Researcher: The target is an AraC family helix-turn-helix regulatory protein from Bacteroidales.

Its sequence: MIKDNATEAVMRELNASYGIMTFDELLALTGYSPVELASAIGVLTAERKIQIRVNCLLDFPSGRHSCKELLFMRFRKLVSIHFMQHREVDFYASKLCISPKHLSTSVKTTSGRTVREWIRDAVIEEMKYHLLHSGQSVKELAARFNFPNISCFGKYFKTQTGMSPKTYRMSGEDVNLIVKSKK

The starting minibinder: PRVVPALTPEERARLEREMLAGFELYLAYLRRRRYPDPDAIVRAAVEGGMRHFDAVARGEAEAVLPD

A model of the two together, with the target as the first chain:
């Protein structure tokens, strides 16, 4: 990693993580020495751009982003991490320490889309990728996506896309042909 | 840029003391994680913060006032 400015590196990593990081995580990600990183943390704390919380977690002060924008950013990060294993709104609301109703209202207000739509889109796009590119069977994908069985996987996919996983795998060549022949 | 009055010796001492107090959890963390020379690490953080306050006093940075 290029050592250009330790304060910029800290802010970059906090923005990419949507807030909360530990000192150990920042050391690993930025490559700065403990003294260099601590100096940057001191500057940023005095500037009120970050704060140190219990267990040396670094976070944004509330004044940088609205509470709703910050909540939405954290929600999207959680979806990107957990969507393969957890599709229920309650899981994400629990991780954010708010009620499912509060999360649903906030995400809809901030993004114009529901919590379920955000989760579903992440799941469906990953399913489409693996159906076209992984070579894995539908049974293997159902297990990979933590579905109880093939039927649950297939129903979920068909409900959202209008076609079975098998049909989608076969039709993917038509999409590729359209892209290649756009001239 | 915003002009801010120069820090008095009392204000400087208070800010430094407040930064040290604010970093007590940081110092405890560094000791628990067994970082070499945790006091030097915290001192670097305090010095970083004081450089910002000095720059504000010189008119080279803007103060962010607490609510």

Modeller: Every structure and outcome here is a computed prediction, and none comes from an experiment.

Researcher: The first step gives the binder asparagine in place of Gly48 and tyrosine in place of Pro66. Does that help or hurt?

Modeller: It hurts predicted binding badly. Gly48, in the second helix, grazes target Ser39, Gly42 and Val43, while Pro66 rests against target Arg48. The variant cannot be placed reliably, so its contacts are unknown. Asparagine may lack room, but either change could be responsible. The start remains the parent sequence, which only a better variant replaces.

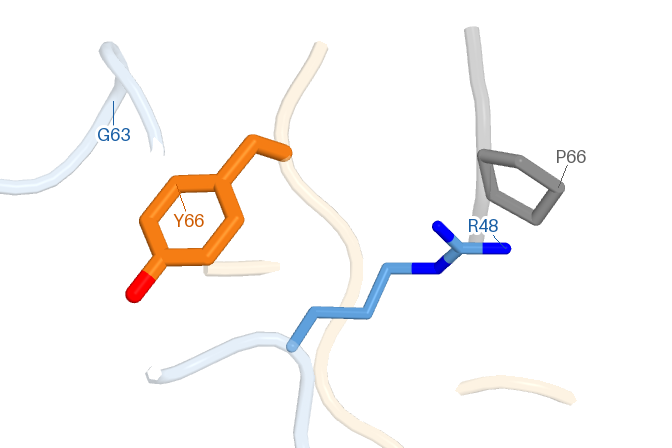
Tyrosine in place of Pro66, overlaid on the parent's pose near target Arg48 and Gly63, with the old side chain gray, the new one orange and target residues blue. Here and below, any dashes link polar atoms that lie close in one sampled model; the text goes by what most predictions agree on, which may be fewer bonds.

Researcher: Does threonine in place of Tyr26, with arginine in place of Leu30, outperform the parent sequence?

Modeller: No, it is predicted to underperform. Both original residues, in the first helix, lie against target Phe23, and neither replacement does. Thr26 keeps target Ile52 and Cys56, loses Ala38 and hydrogen-bonds to the backbone of Arg53. Arg30 forms a salt bridge with target Asp24, but the binder shifts and its Tyr29 and Arg33 lose their bonds to that aspartate. The new polar contacts apparently don't repay the losses.

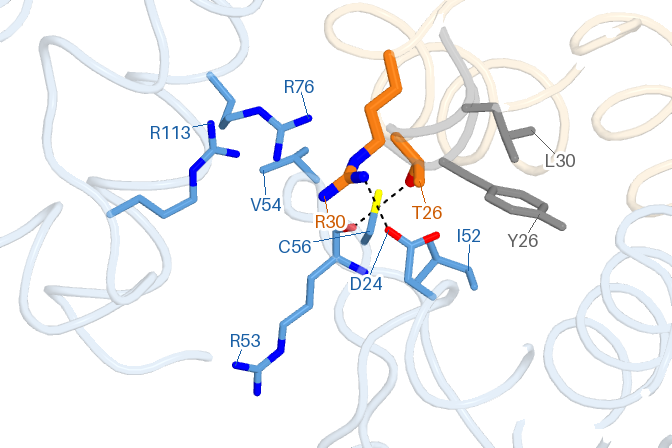
Threonine in place of Tyr26 and arginine in place of Leu30, with target residues including Asp24, Ile52, Arg53 and Cys56.

Researcher: Does leucine in place of Tyr29 tighten or loosen the modelled complex?

Modeller: It tightens the modelled complex, and this becomes the parent sequence. Leucine keeps the contact with target Cys56, giving up target Phe23 and the hydrogen bond to Asp24. Elsewhere, binder Met19 gains target Ala46, and binder Phe23 gains target Gly42. The benefit may come from how the whole first helix settles.

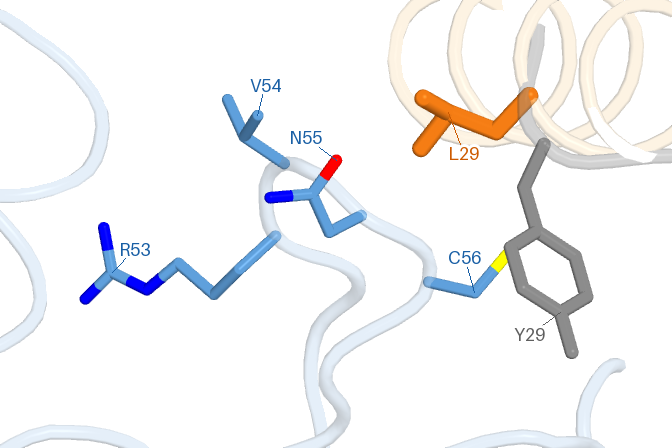
Leucine in place of Tyr29, beside target Arg53, Val54, Asn55 and Cys56.

Researcher: Do arginine in place of Tyr35 and glutamine in place of Ala45 help or hurt?

Modeller: They hurt severely in the prediction, leaving no dependable pose. In the parent sequence, Tyr35 reaches from a loop to target Phe23 and Leu27 and hydrogen-bonds to Asp24, while Ala45, in the second helix, sits on target Ala38. Losing the ring or crowding the alanine's site could each be costly.

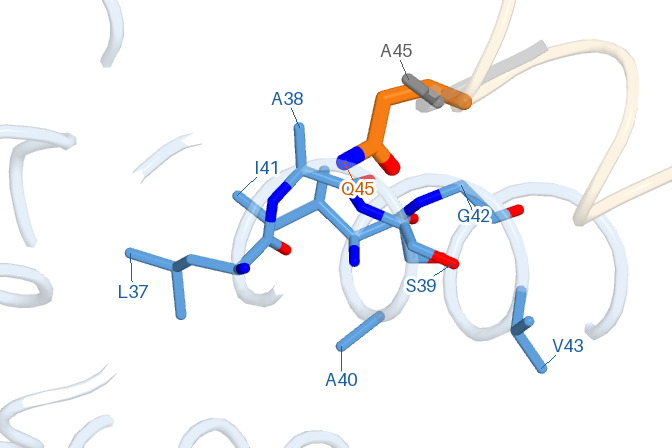
Glutamine in place of Ala45, overlaid on the parent's pose along target Leu37 through Val43.

Researcher: Does the variant with glutamine in place of Gly22 outperform the parent sequence?

Modeller: No, its computed binding is weaker. Gly22, in the first helix, only brushes target Ile52. Glutamine extends toward target Thr45 and Gln51 too, but every contact stays marginal. It probably brings a polar group into the interface without a good partner.

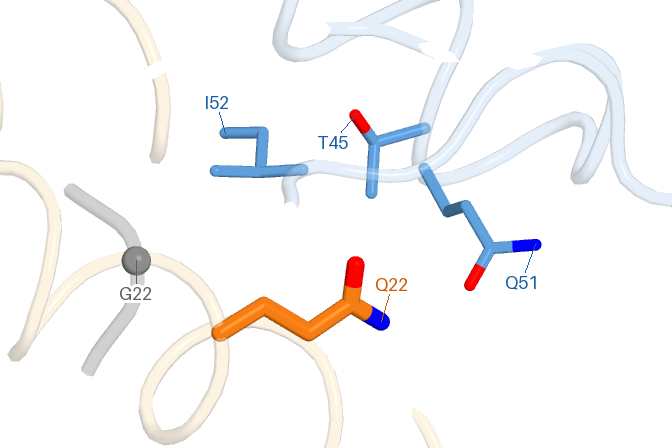
Glutamine in place of Gly22, near target Thr45, Gln51 and Ile52.

Researcher: Take phenylalanine in place of Ile41, isoleucine in place of Gly48 and alanine in place of Pro66. Tighter or looser?

Modeller: Much looser, as modelled, and the binder's placement is uncertain. The changes remove binder Ile41 from target Pro34 and binder Pro66 from target Arg48, and add a branched side chain where Gly48 approaches the target. Crowding is again plausible, though no change is isolated.

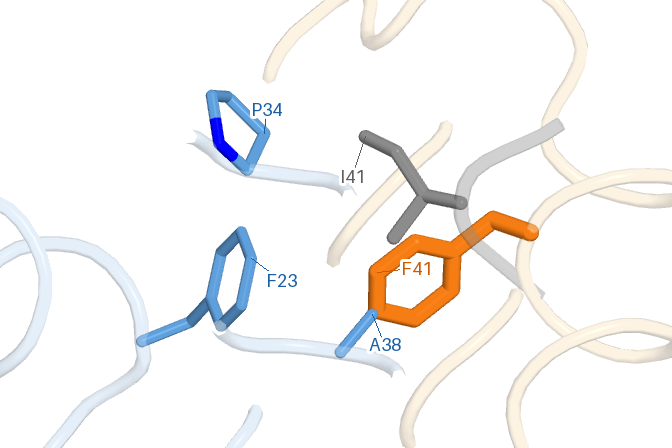
Phenylalanine in place of Ile41, overlaid on the parent's pose near target Phe23, Pro34 and Ala38.

Researcher: Does threonine in place of Arg34 help or hurt?

Modeller: It is predicted to hurt. This loop arginine leans on target His133, whereas threonine finds no stable partner, perhaps for lack of reach. Binder Ala44 picks up target Ser39, which doesn't appear to compensate.

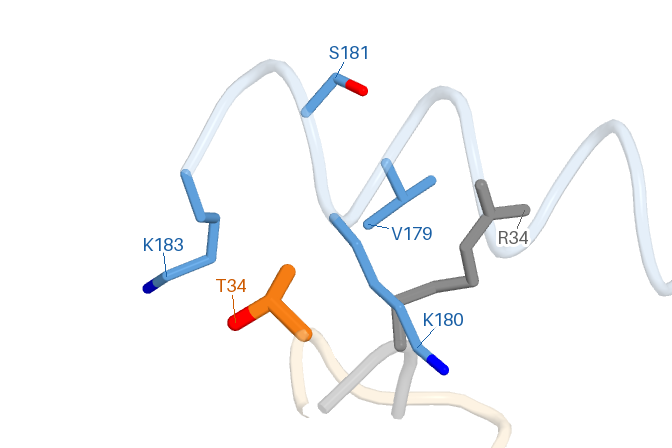
Threonine in place of Arg34, with target Val179, Lys180, Ser181 and Lys183.

Researcher: Does a variant with glutamine in place of Glu18, alanine in place of Tyr35 and glycine in place of Ala44 outperform the parent sequence?

Modeller: No, it falls far short in the prediction, with no trustworthy pose. Glutamine lacks the charge behind Glu18's salt bridge from the first helix to target Arg48. Alanine has neither the ring that Tyr35 lays on target Phe23 and Leu27 nor its hydroxyl for Asp24. Glycine removes the methyl group facing target Val35 and may destabilize the second helix. Any of these could contribute.

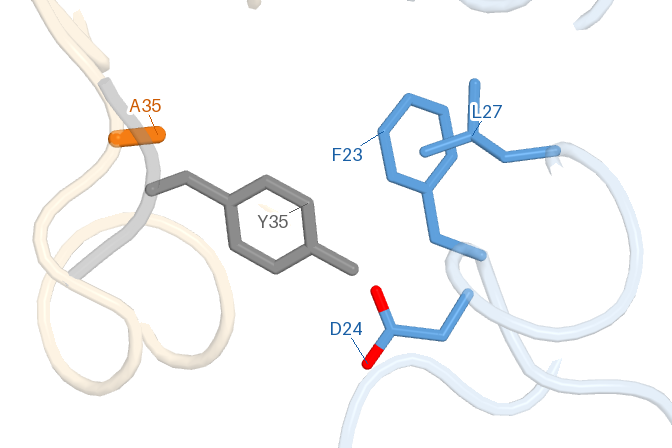
Alanine in place of Tyr35, overlaid on the parent's pose near target Phe23, Asp24 and Leu27.

Researcher: Does glycine in place of Arg34 tighten or loosen the complex?

Modeller: It is expected to loosen it. The contact with target His133 goes again, and binder Leu29 comes off target Cys56. Both replacements at this position suggest that arginine's length or charge is useful, and glycine may also make the loop floppier.

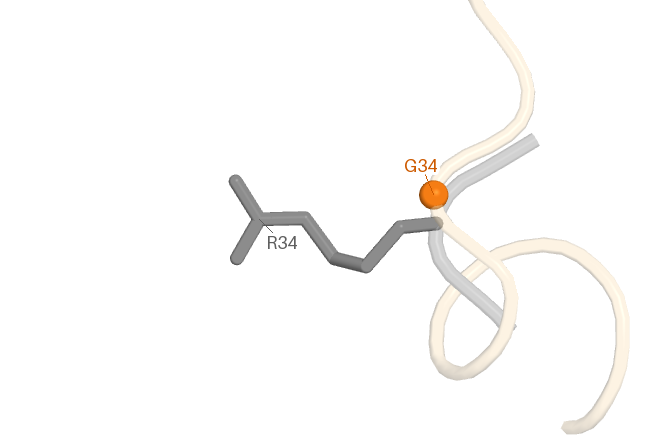
Glycine in place of Arg34, with no target residue near enough to be drawn.

Researcher: Do tryptophan in place of Tyr26 and tyrosine in place of Leu29 help or hurt?

Modeller: They help predicted binding, and both enter the parent sequence. Tyr26 touches target Phe23 and Ile52, and tryptophan's larger ring keeps those while adding target Ala38, Ile41 and Cys56. Tyr29 holds target Cys56 and recovers the hydrogen bond to Asp24. Elsewhere, binder Met19 trades target Ala46 for Gly42, binder Phe23 leaves that glycine, and binder Glu18 loses its salt bridge. Broader hydrophobic coverage may explain the gain, but the two changes arrive together and share the credit.

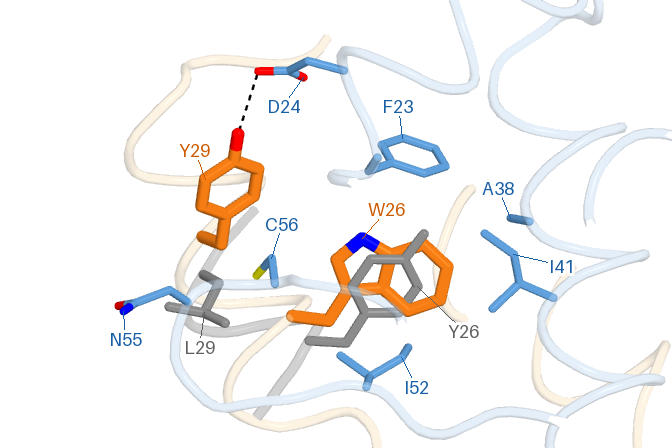
Tryptophan in place of Tyr26 and tyrosine in place of Leu29, with target residues including Phe23, Asp24, Ala38, Ile41, Ile52 and Cys56.

Researcher: With glutamate in place of Gly48, glutamine in place of Gly49 and isoleucine in place of Phe53, does the binder outperform the parent sequence?

Modeller: No, its computed binding is far poorer. The two glycines skim the target helix. Glu48 now presses on target Ser39, Gly42 and Val43, and Gln49 on target Gly42 and Ala46, while Ile53 loses phenylalanine's hold on Ala46. The binder shifts, and its Met19, Phe23 and Leu25 lose target Gly42, Thr45 and Val54, respectively. The added side chains may act as wedges, making local contacts at the first helix's expense.

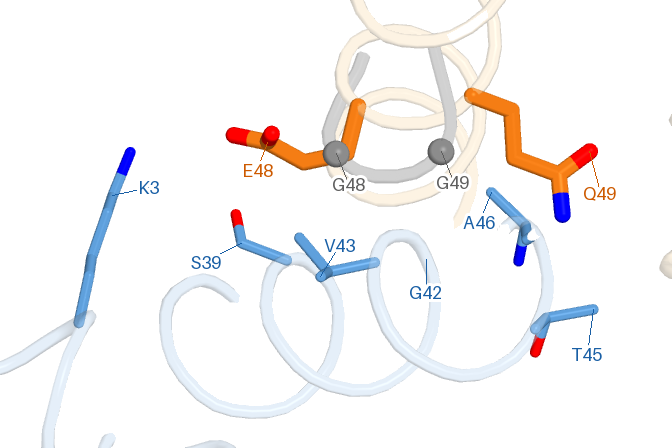
Glutamate in place of Gly48 and glutamine in place of Gly49, with target residues including Ser39, Gly42, Val43 and Ala46.

Researcher: Does arginine in place of Phe53, on its own, tighten or loosen the complex?

Modeller: It loosens the modelled complex greatly. Arginine still meets target Ala46 from the second helix, but the neighboring binder His52 leaves that alanine and hydrogen-bonds to target Glu47. An aromatic ring probably suits this nonpolar spot better than a charge, though such modest contact differences don't fully explain so large a drop.

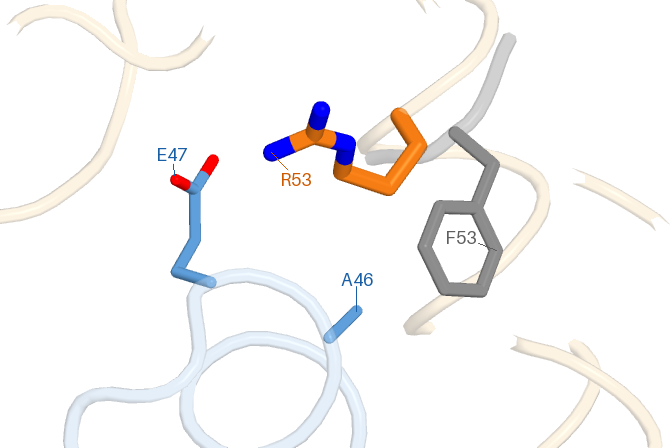
Arginine in place of Phe53, beside target Ala46 and Glu47.

Researcher: Do histidine in place of Tyr35, leucine in place of Ala44 and glutamine in place of Arg51 help or hurt?

Modeller: They are predicted to hurt a great deal. His35 keeps target Phe23 and the hydrogen bond to Asp24, but no longer reaches Leu27. Leu44 sits on target Val35 as alanine does. Further along the second helix, Gln51 loses arginine's hydrogen bond to target Ser39. The two shorter side chains may lack reach, although leucine's bulk could also matter.

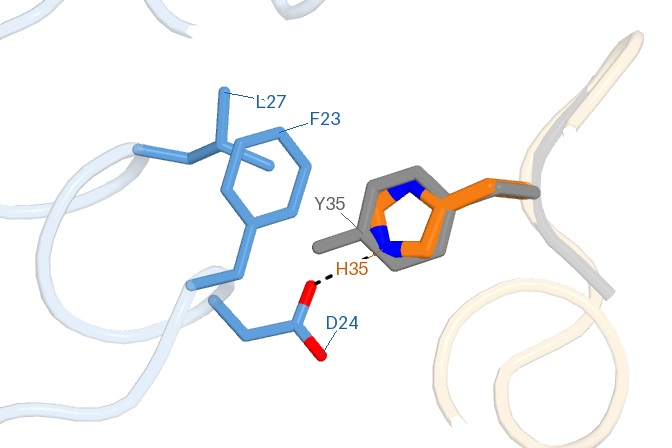
Histidine in place of Tyr35, near target Phe23, Asp24 and Leu27.

Researcher: Does tyrosine in place of Trp26, with serine in place of Gly48 and asparagine in place of Gly49, outperform the parent sequence?

Modeller: No, it is expected to bind far less well, and its position on the target is unresolved. Tyrosine offers less surface to the hydrophobic patch around target Phe23 and Ile52, while serine and asparagine add polar bulk opposite target Gly42 and Val43. Each step replacing Gly48 has fared very poorly, which suggests little room there, but each includes other changes.

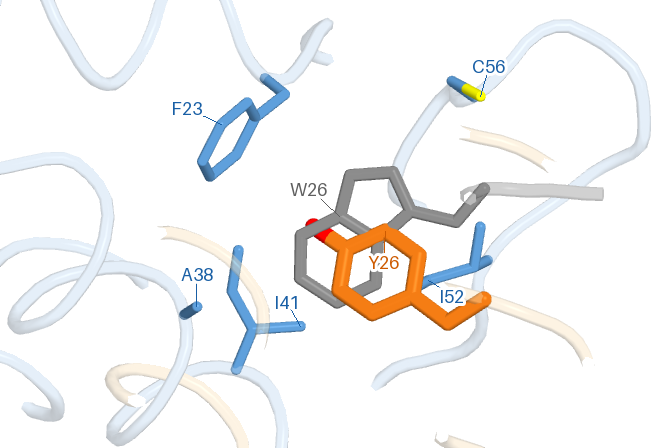
Tyrosine in place of Trp26, overlaid on the parent's pose near target Phe23, Ala38, Ile41, Ile52 and Cys56.

Researcher: Give the binder proline in place of Leu7, leucine in place of Phe23 and leucine in place of Trp26. Does the complex tighten or loosen?

Modeller: It tightens in the prediction, and all three changes join the parent sequence. Position 7, in a loop, has no lasting target contact either way. Leu23 loses target Thr45 and only grazes Ile52, and Leu26 retains just target Phe23 and Cys56. However, binder Glu18 regains its salt bridge to target Arg48, binder Met19 moves from target Gly42 to Ala46, and binder Leu25 from target Val54 to Ile52. Smaller nonpolar side chains may let the first helix seat better, but the changed residues' own contacts don't explain the gain.

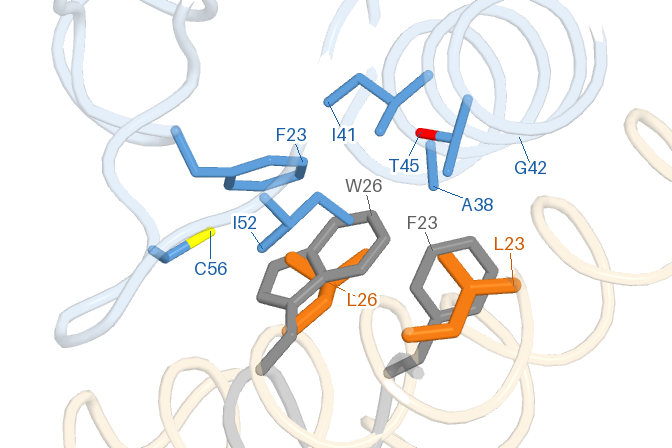
Leucine in place of both Trp26 and Phe23, with target residues including Phe23, Thr45, Ile52 and Cys56.

Researcher: Does lysine in place of Tyr29 help or hurt?

Modeller: It hurts computed binding. Tyr29 now lies against target Phe23, Asp24, Asn55 and Cys56 and hydrogen-bonds to the aspartate. Lysine makes a salt bridge with that aspartate but otherwise keeps only Cys56. As with arginine at position 30, a charge pair seems a poor trade for nonpolar packing.

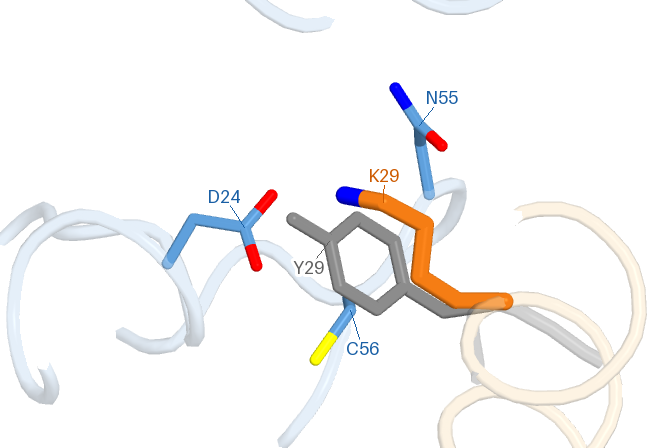
Lysine in place of Tyr29, near target Asp24, Asn55 and Cys56.

Researcher: Does glutamate in place of Val64, with aspartate in place of Pro66, outperform the parent sequence?

Modeller: No, it underperforms by a wide predicted margin. Glu64, in a strand, keeps valine's packing and backbone hydrogen bond with target Arg48, but Asp66, in the following loop, hardly reaches that arginine. Neither acid forms a salt bridge with it. Losing proline's packing and rigidity, or placing two negative charges close together, may be the cost.

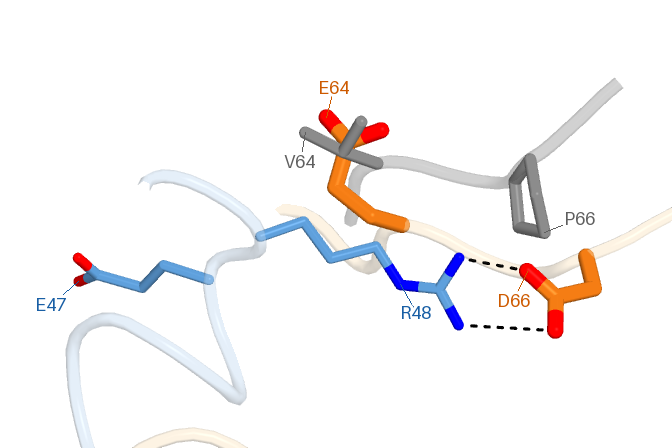
Glutamate in place of Val64 and aspartate in place of Pro66, beside target Glu47 and Arg48.

Researcher: Which sequence ranks best overall?

Modeller: The current parent sequence: PRVVPAPTPEERARLEREMLAGLELLLAYLRRRRYPDPDAIVRAAVEGGMRHFDAVARGEAEAVLPD

Relative to the start, it has proline in place of Leu7 and leucine in place of both Phe23 and Tyr26, with position 29 back at tyrosine. It is predicted to bind far better than the start, and its interface is modelled with confidence.

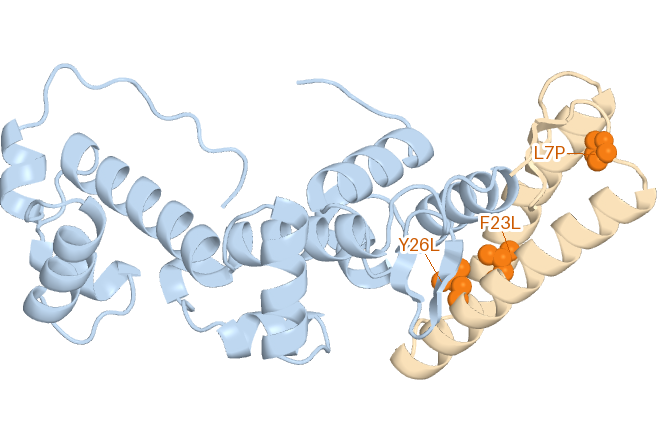
The final complex, with the target pale blue, the binder pale orange and the side chains that differ from the start as orange spheres.

Researcher: What does this target want from a binder?

Modeller: The predictions favor nonpolar cover over target Phe23, Ile52 and Cys56, supplied by binder Leu25, Leu26, Tyr29 and Leu30. Bigger is not always better, since leucine at 26 and at 29 each appears in an improved variant. Target Asp24 takes hydrogen bonds from binder Tyr29 and Tyr35 and a salt bridge from binder Arg33. Keeping arginine at binder position 34 is also favored.

Along the second helix, they favor small residues at 44 and 45 and glycines at 48 and 49, though that evidence comes from combined changes. Around these, binder Ile41 meets target Pro34, binder Arg51 bonds to target Ser39, and binder His52 and Phe53 cover target Ala46, joined by Met19 from the first helix. Target Arg48 is held by the charge of binder Glu18 and the packing of binder Val64 and Pro66.

They disfavor glutamine at binder position 22, a charge at 53, acids at 64 and 66 together, and giving up packing near target Phe23 for another salt bridge.